Researcher: How does a nanobody grip a site where hydrophobic strands lie beside acidic side chains and polar loops? The target is a DUF1934 domain-containing protein from Alloprevotella.

Target sequence: MPKQIAITTRLVTRIDNEEEIIEQAVDGLLDIGPENHMLRFTEQDQQTQVHLLVSEERTQLRRNGSFSSAMRFTQGGRFESTYQTPHGPLQMHVVTKQYHTNYDAEGGTLETAYELYLSGRFISQNKLLITWKVYK

Starting nanobody: EVQLVESGGGLVQPGGSLRLSCTTSTSLRFLLLTGWYRQAPGKQRELVASIAATGRTKYADSMKGRFTISRDNARNTVFLEMNNLTTEDTAVYYCNAGKKKWPLSLTEYWGQGTQVTVSS

Computed backbone of the complex, before any changes:
Amino acid sequence: MPKQIAITTRLVTRIDNEEEIIEQAVDGLLDIGPENHMLRFTEQDQQTQVHLLVSEERTQLRRNGSFSSAMRFTQGGRFESTYQTPHGPLQMHVVTKQYHTNYDAEGGTLETAYELYLSGRFISQNKLLITWKVYK
Amino acid sequence: EVQLVESGGGLVQPGGSLRLSCTTSTSLRFLLLTGWYRQAPGKQRELVASIAATGRTKYADSMKGRFTISRDNARNTVFLEMNNLTTEDTAVYYCNAGKKKWPLSLTEYWGQGTQVTVSS
Repeated sequence: MPKQIAITTRLVTRIDNEEEIIEQAVDGLLDIGPENHMLRFTEQDQQTQVHLLVSEERTQLRRNGSFSSAMRFTQGGRFESTYQTPHGPLQMHVVTKQYHTNYDAEGGTLETAYELYLSGRFISQNKLLITWKVYK
Repeated sequence: EVQLVESGGGLVQPGGSLRLSCTTSTSLRFLLLTGWYRQAPGKQRELVASIAATGRTKYADSMKGRFTISRDNARNTVFLEMNNLTTEDTAVYYCNAGKKKWPLSLTEYWGQGTQVTVSS
């Protein structure tokens, strides 16, 4: 049976000497598997479904909505994707600089630092923190 | 939230030119995609031009060569230069922007639109 969880996300994006912080807090579902945890939620600002498959070595992210995307974070890894937008497809890739998780059946954290590239050009440094906790 | 305000529309003769402006309430550096759409009466909204944060542009085939999109990060403004206008260019022109919110996600924002009318 999936558990109900409270989820917070915090994304810090740095471009040159400017920084932007984006936070959200939503409710979601947690499915506990033998080697991973699946988090499922709908984003606060849009009707986008997010699936996070979290494990000790990697997180796979899938988003379905007005913009669909997939991403993988793993320490030192590189992940290429085509970002589908209303303006057409946009090639991008991510280089994961840091990947850390700490979780159990009651909740956890995922912290990852990564660089974003569009069409081979560096865009931003990013830090993403996701925290979830099972409702009692 | 991002607010987009269009200006520069109006009435112009065939063959004339207009420059549309879209001023954004947030730094353009964090808007990965910006662009212009238009909608003529009875027609579907269509992409006119877009420009990515990298400076890469895309134009609808029918506008290529006549329209130029550009960004001015210092003024938080996206421009659409429209030349050699015809009556078929008559439409409401909307500014659109995609702001990065998540790993590989954009939130889409729209302006209120500015009317462009091309008539003799």

Modeller: It has to cover nonpolar surface while giving polar groups partners. The structures and outcomes here are computed, and experiments might disagree. Numbering is sequential along each chain, without an antibody scheme.

Researcher: In the binder's CDR1, R29 forms a salt bridge with target D16. What does R29→Y do?

Modeller: It is expected to hurt greatly, so the starting design stays. No reliable binding arrangement emerges. Tyrosine has no positive charge, so losing the bridge is a plausible cause.

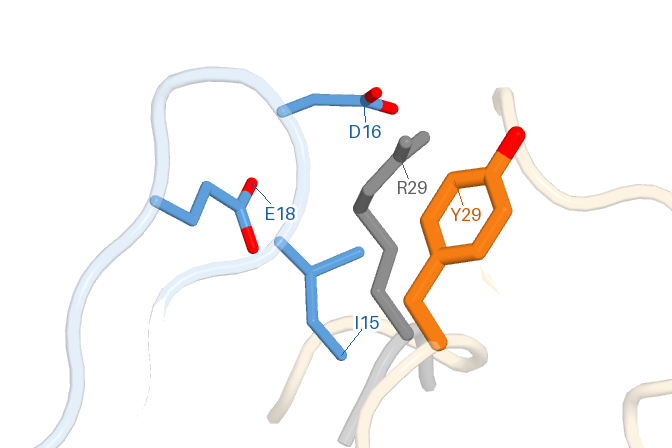
R29→Y near target I15, D16 and E18, with the old side chain gray, the new orange and target residues blue. Only one of the repeated predictions is pictured each time, with dashes for its possible hydrogen bonds; the text goes by what most predictions agree on, which may be fewer bonds.

Researcher: Neighboring F30 lies against target T13, I15 and E18 through E20. What about F30→S?

Modeller: The calculation strongly disfavors it and cannot place this mutant with confidence. Serine is probably too small to cover that surface.

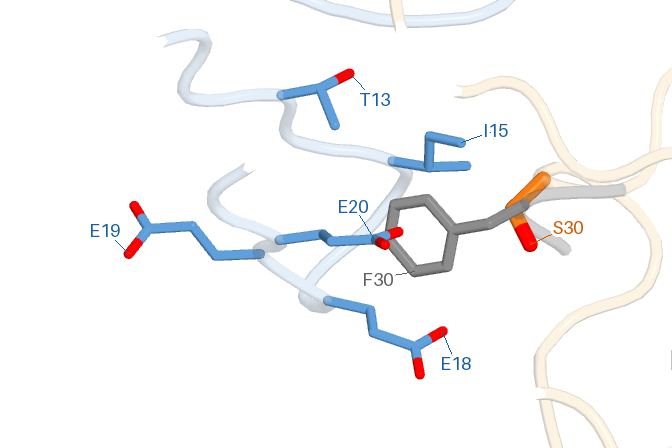
F30→S beside target T13, I15 and E18 through E20.

Researcher: And R29→E + S50→N? R29 pairs with target D16, while S50 in CDR2 touches target H87.

Modeller: The predicted effect is strongly negative, again without a dependable structure. Glutamate may repel D16, though the two substitutions cannot be separated.

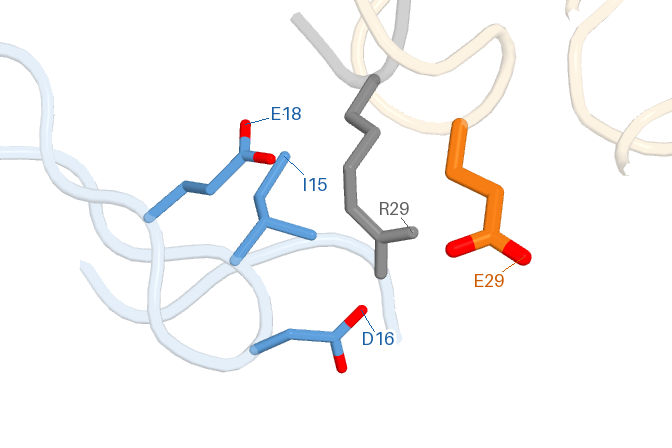
R29→E near target I15, D16 and E18.

Researcher: In CDR3, S105 touches target R63, and its backbone hydrogen-bonds to target Y83. How does S105→W fare?

Modeller: The prediction is essentially unchanged, so serine stays. Tryptophan reaches target E43, V50 and L61 through R63, but the Y83 bond goes and binder W102 loses target E43. Gains and losses may cancel.

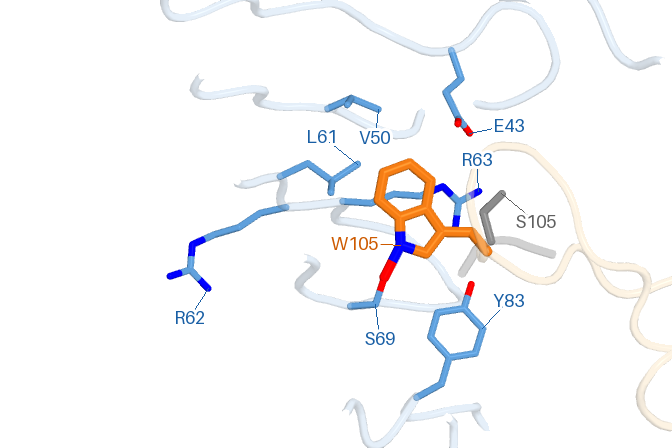
S105→W among target E43, V50, L61, R63 and Y83.

Researcher: What about L104→G? This CDR3 leucine contacts target S69, M71, Y83 and M92, with a backbone hydrogen bond to Y83.

Modeller: It is expected to help, and this mutant becomes the best design so far. The side-chain packing disappears, and the backbone bonds to target S69 instead. Glycine may let the loop settle in a way that larger residues obstruct.

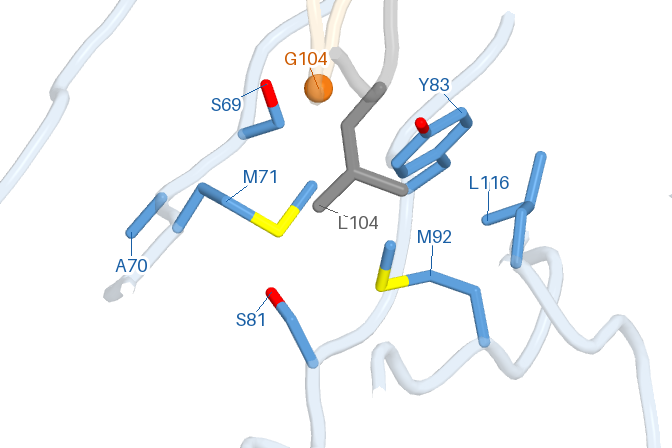
L104→G near target S69, M71, Y83 and M92.

Researcher: T107 in CDR3 has no lasting target contact. What happens with T107→E?

Modeller: The predicted effect is about neutral, and threonine stays. Glutamate finds no steady partner either, which may explain it, although binder N96 loses its hydrogen bond to target H87.

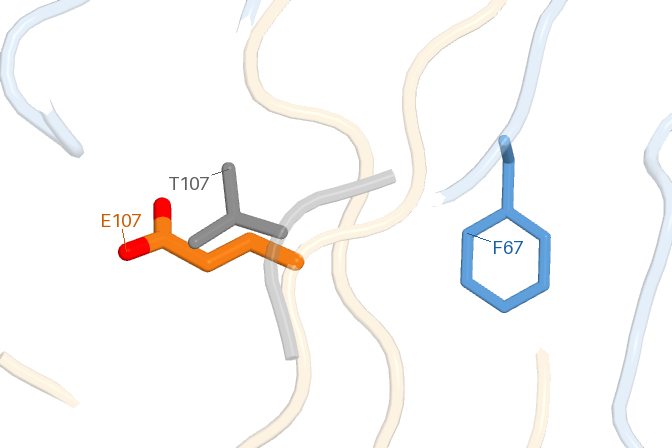
T107→E with target F67.

Researcher: W102 in CDR3 now touches target T9, F41, E43 and I130, and hydrogen-bonds to E43. And W102→L?

Modeller: The calculation favors it, so it is carried forward with G104. Leucine contacts target T9, F41 and V50. Binder K100 gains target L11, and binder K101 forms a salt bridge with target D45. A smaller residue may help these neighbors seat themselves.

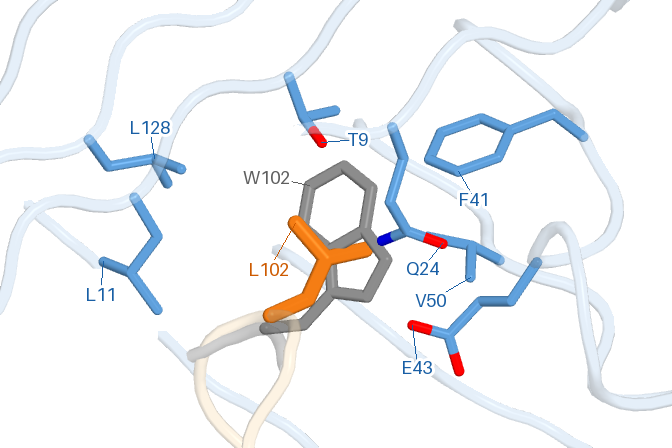
W102→L among target T9, F41, E43 and V50.

Researcher: What of S27→D + G104→L? S27 in CDR1 grazes target E18, and G104 bonds to target S69.

Modeller: This mutant is far less likely to bind, by the model, than the best design so far. D27 still only brushes E18, while L104 lies against target L61, R63 and S69 through M71, its backbone bonding to R63. Leucine may displace the loop, and aspartate may add charge repulsion.

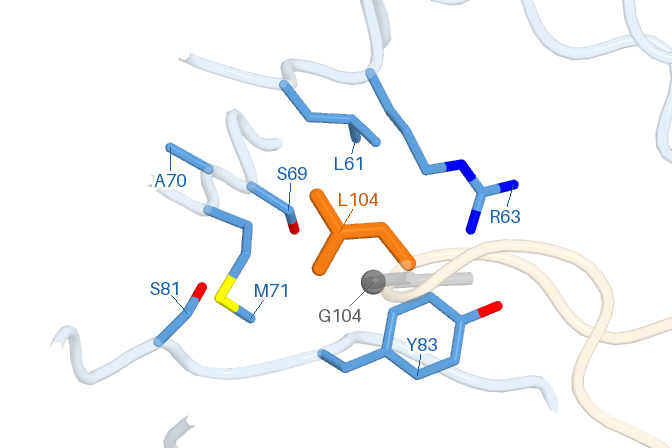
G104→L near target L61, R63, S69 and M71.

Researcher: L32 in CDR1 contacts target Y83, L116 and L118, and binder S50 meets target H87. How about L32→M + S50→T?

Modeller: The pair is expected to hurt. M32 keeps L116 and L118 but loses Y83. T50 still touches H87, while binder L33 and N96 lose their contacts with it. Disturbing either patch could be responsible.

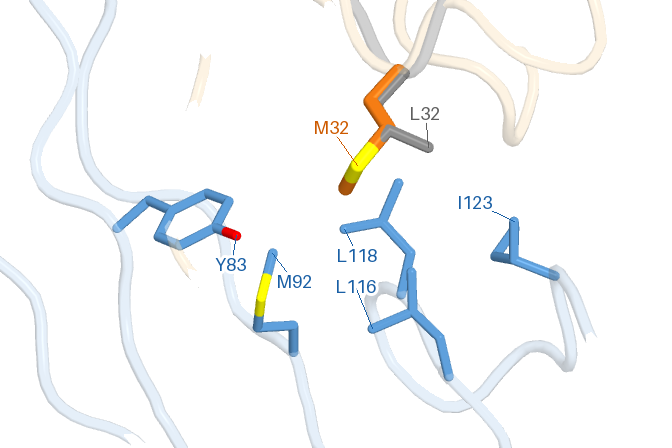
L32→M beside target Y83, L116 and L118.

Researcher: And R56→G + L102→H? R56 in CDR2 has no steady partner, while L102 touches target T9, F41 and V50.

Modeller: The predicted effect is positive, making this the best design so far. G56 has no steady partner either, and H102 meets target Q24 and E43. Binder P103 gains target L11 and a backbone bond to R63, though a few contacts elsewhere go. Histidine may suit its polar neighbors, but neither substitution can be credited alone.

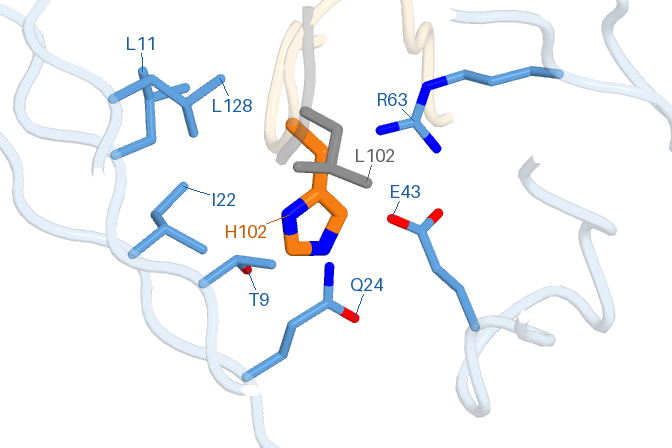
L102→H among target T9, L11, Q24, E43 and R63.

Researcher: What does G104→A + L106→T do? In CDR3, G104 bonds to target S69, and L106 rests on target F67 and T85.

Modeller: It is heavily disfavored by the calculation. A104 touches target L61 without the S69 bond, T106 hydrogen-bonds to target Q46 and Y83, and binder K100 loses target T13 and L116. The added methyl, the lost leucine or both may shift the loop.

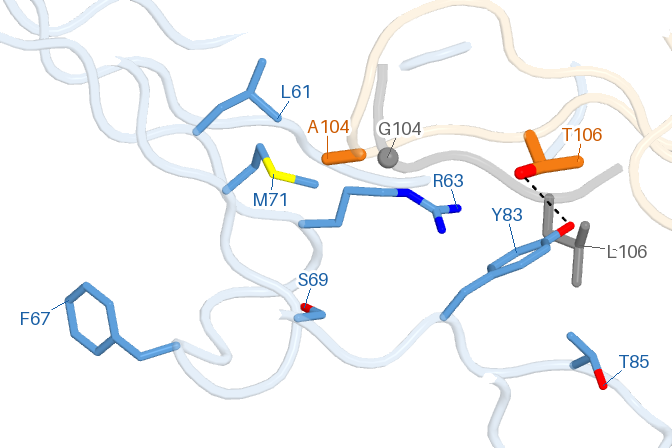
G104→A + L106→T near target L61, F67, S69, Y83 and T85.

Researcher: In CDR2, A53 skims target I123, and T54 contacts target L118 and R121. What about A53→L + T54→I?

Modeller: By the model, that mutant is less likely to bind. L53 packs against I123 and I54 keeps both partners, so the contacts do not explain the decline.

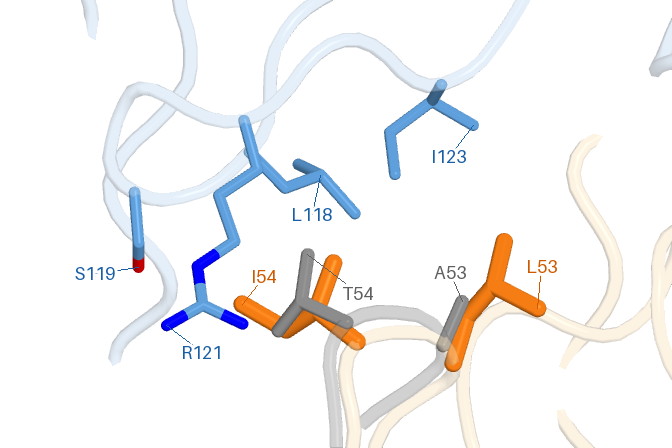
A53→L + T54→I beside target L118, R121 and I123.

Researcher: And A53→V alone, from the same glancing contact with target I123?

Modeller: The calculation shows no clear preference, so alanine stays. Valine sits against I123, and binder framework residue Y37 gains packing with target H87, apparently to little benefit.

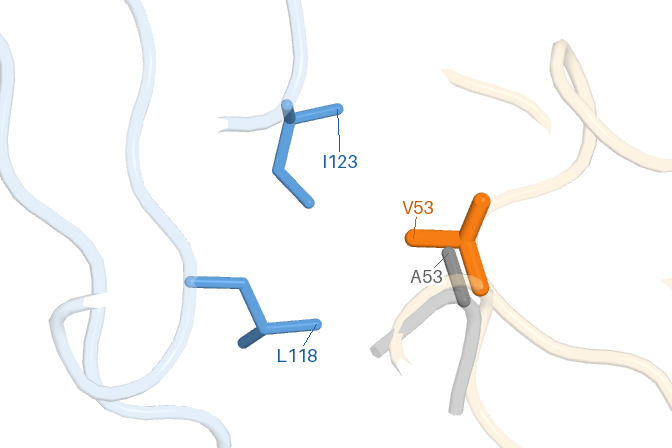
A53→V beside target L118 and I123.

Researcher: R29 now touches target I15 as well as pairing with D16, and T107 touches target Q46. How does R29→S + T107→R fare?

Modeller: It is expected to hurt substantially. S29 keeps I15 but loses D16, R107 forms a salt bridge with target D45, and binder L106 loses target T85. The missing D16 bridge is a likely cause, consistent with the other R29 mutants, although R107 may contribute.

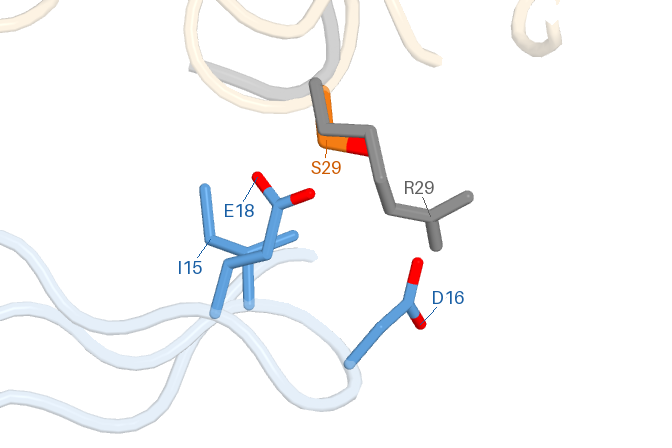
R29→S near target I15, D16 and E18.

Researcher: What about K58→N + H102→W? K58 in CDR2 lightly contacts target H87 and G88, while H102 meets target Q24 and E43.

Modeller: The predicted effect is large and negative. N58 bonds to the H87 backbone, and W102 touches target T9 and Q24. Binder K101 loses its bridge to target D45, and binder P103 loses target L11. Tryptophan's bulk may unsettle the loop, though N58 could share the blame.

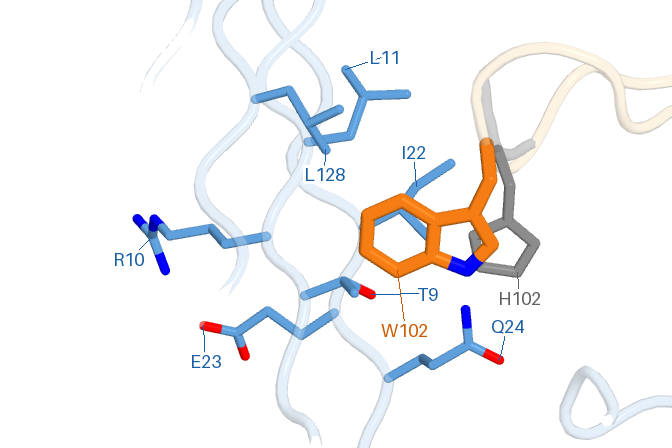
H102→W among target T9, L11, I22 and Q24.

Researcher: F30 still covers target T13, I15 and E18 through E20. What does F30→I do?

Modeller: The mutant is much less likely to bind, by the model. Isoleucine retains only I15, and binder S27 loses a hydrogen bond to target E18. Hydrophobicity alone seems insufficient here.

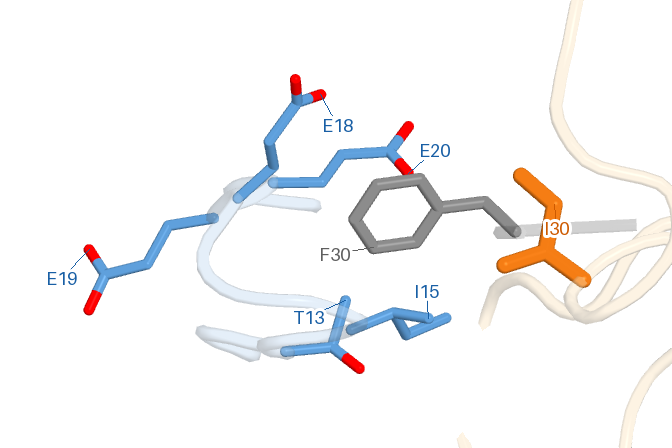
F30→I beside target T13, I15 and E18 through E20.

Researcher: And F30→L, replacing the ring on that same patch?

Modeller: It too is strongly disfavored by the calculation. Leucine also reaches only target I15. Together with serine and isoleucine, it suggests that the patch needs a broad, flat side chain.

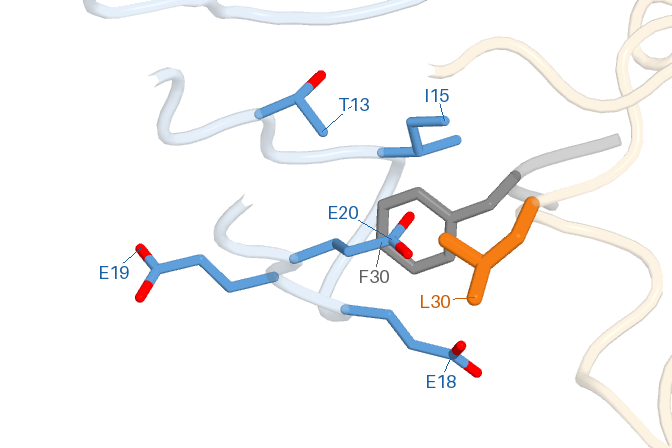
F30→L beside target T13, I15 and E18 through E20.

Researcher: Which design is best overall?

Modeller: The one carrying R56→G + W102→H + L104→G. It has a confidently modelled interface and is predicted to be far more likely to bind than the start.

Final sequence: EVQLVESGGGLVQPGGSLRLSCTTSTSLRFLLLTGWYRQAPGKQRELVASIAATGGTKYADSMKGRFTISRDNARNTVFLEMNNLTTEDTAVYYCNAGKKKHPGSLTEYWGQGTQVTVSS

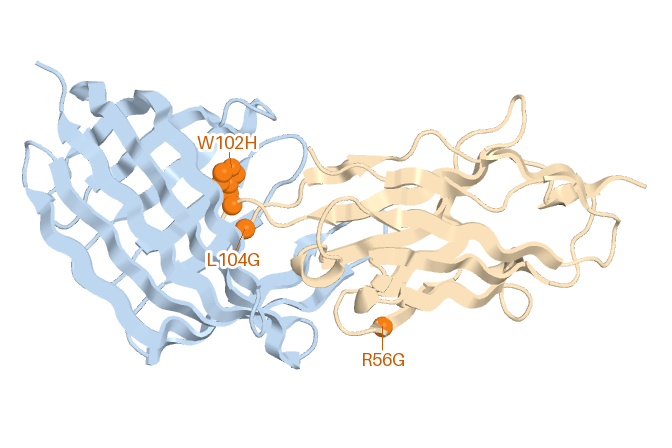
The final complex, with the target pale blue, the binder pale orange and the substitutions R56→G, W102→H and L104→G as orange spheres.

Researcher: What does this target want from a binder?

Modeller: In CDR1, the predictions favor a positive charge at 29 facing target D16 and phenylalanine at 30 across target T13, I15 and E18 through E20. In CDR3, they favor glycine at 104, bonding to target S69, and something smaller than tryptophan at 102. Leucine helps there on its own, and histidine does better when accompanied by G56.

The modelled interface also uses binder K99 and K101 against target E20 and D45, hydrophobic binder L106 against target F67 and T85, and binder L33, S50 and N96 around target H87, though none of these is varied alone.

The predictions argue against removing the charge at 29 or the ring at 30, and against restoring bulk at 102 or 104. Larger side chains at 53 and 105 add contacts without a predicted gain, so how the loops fit appears to matter more than how much they touch.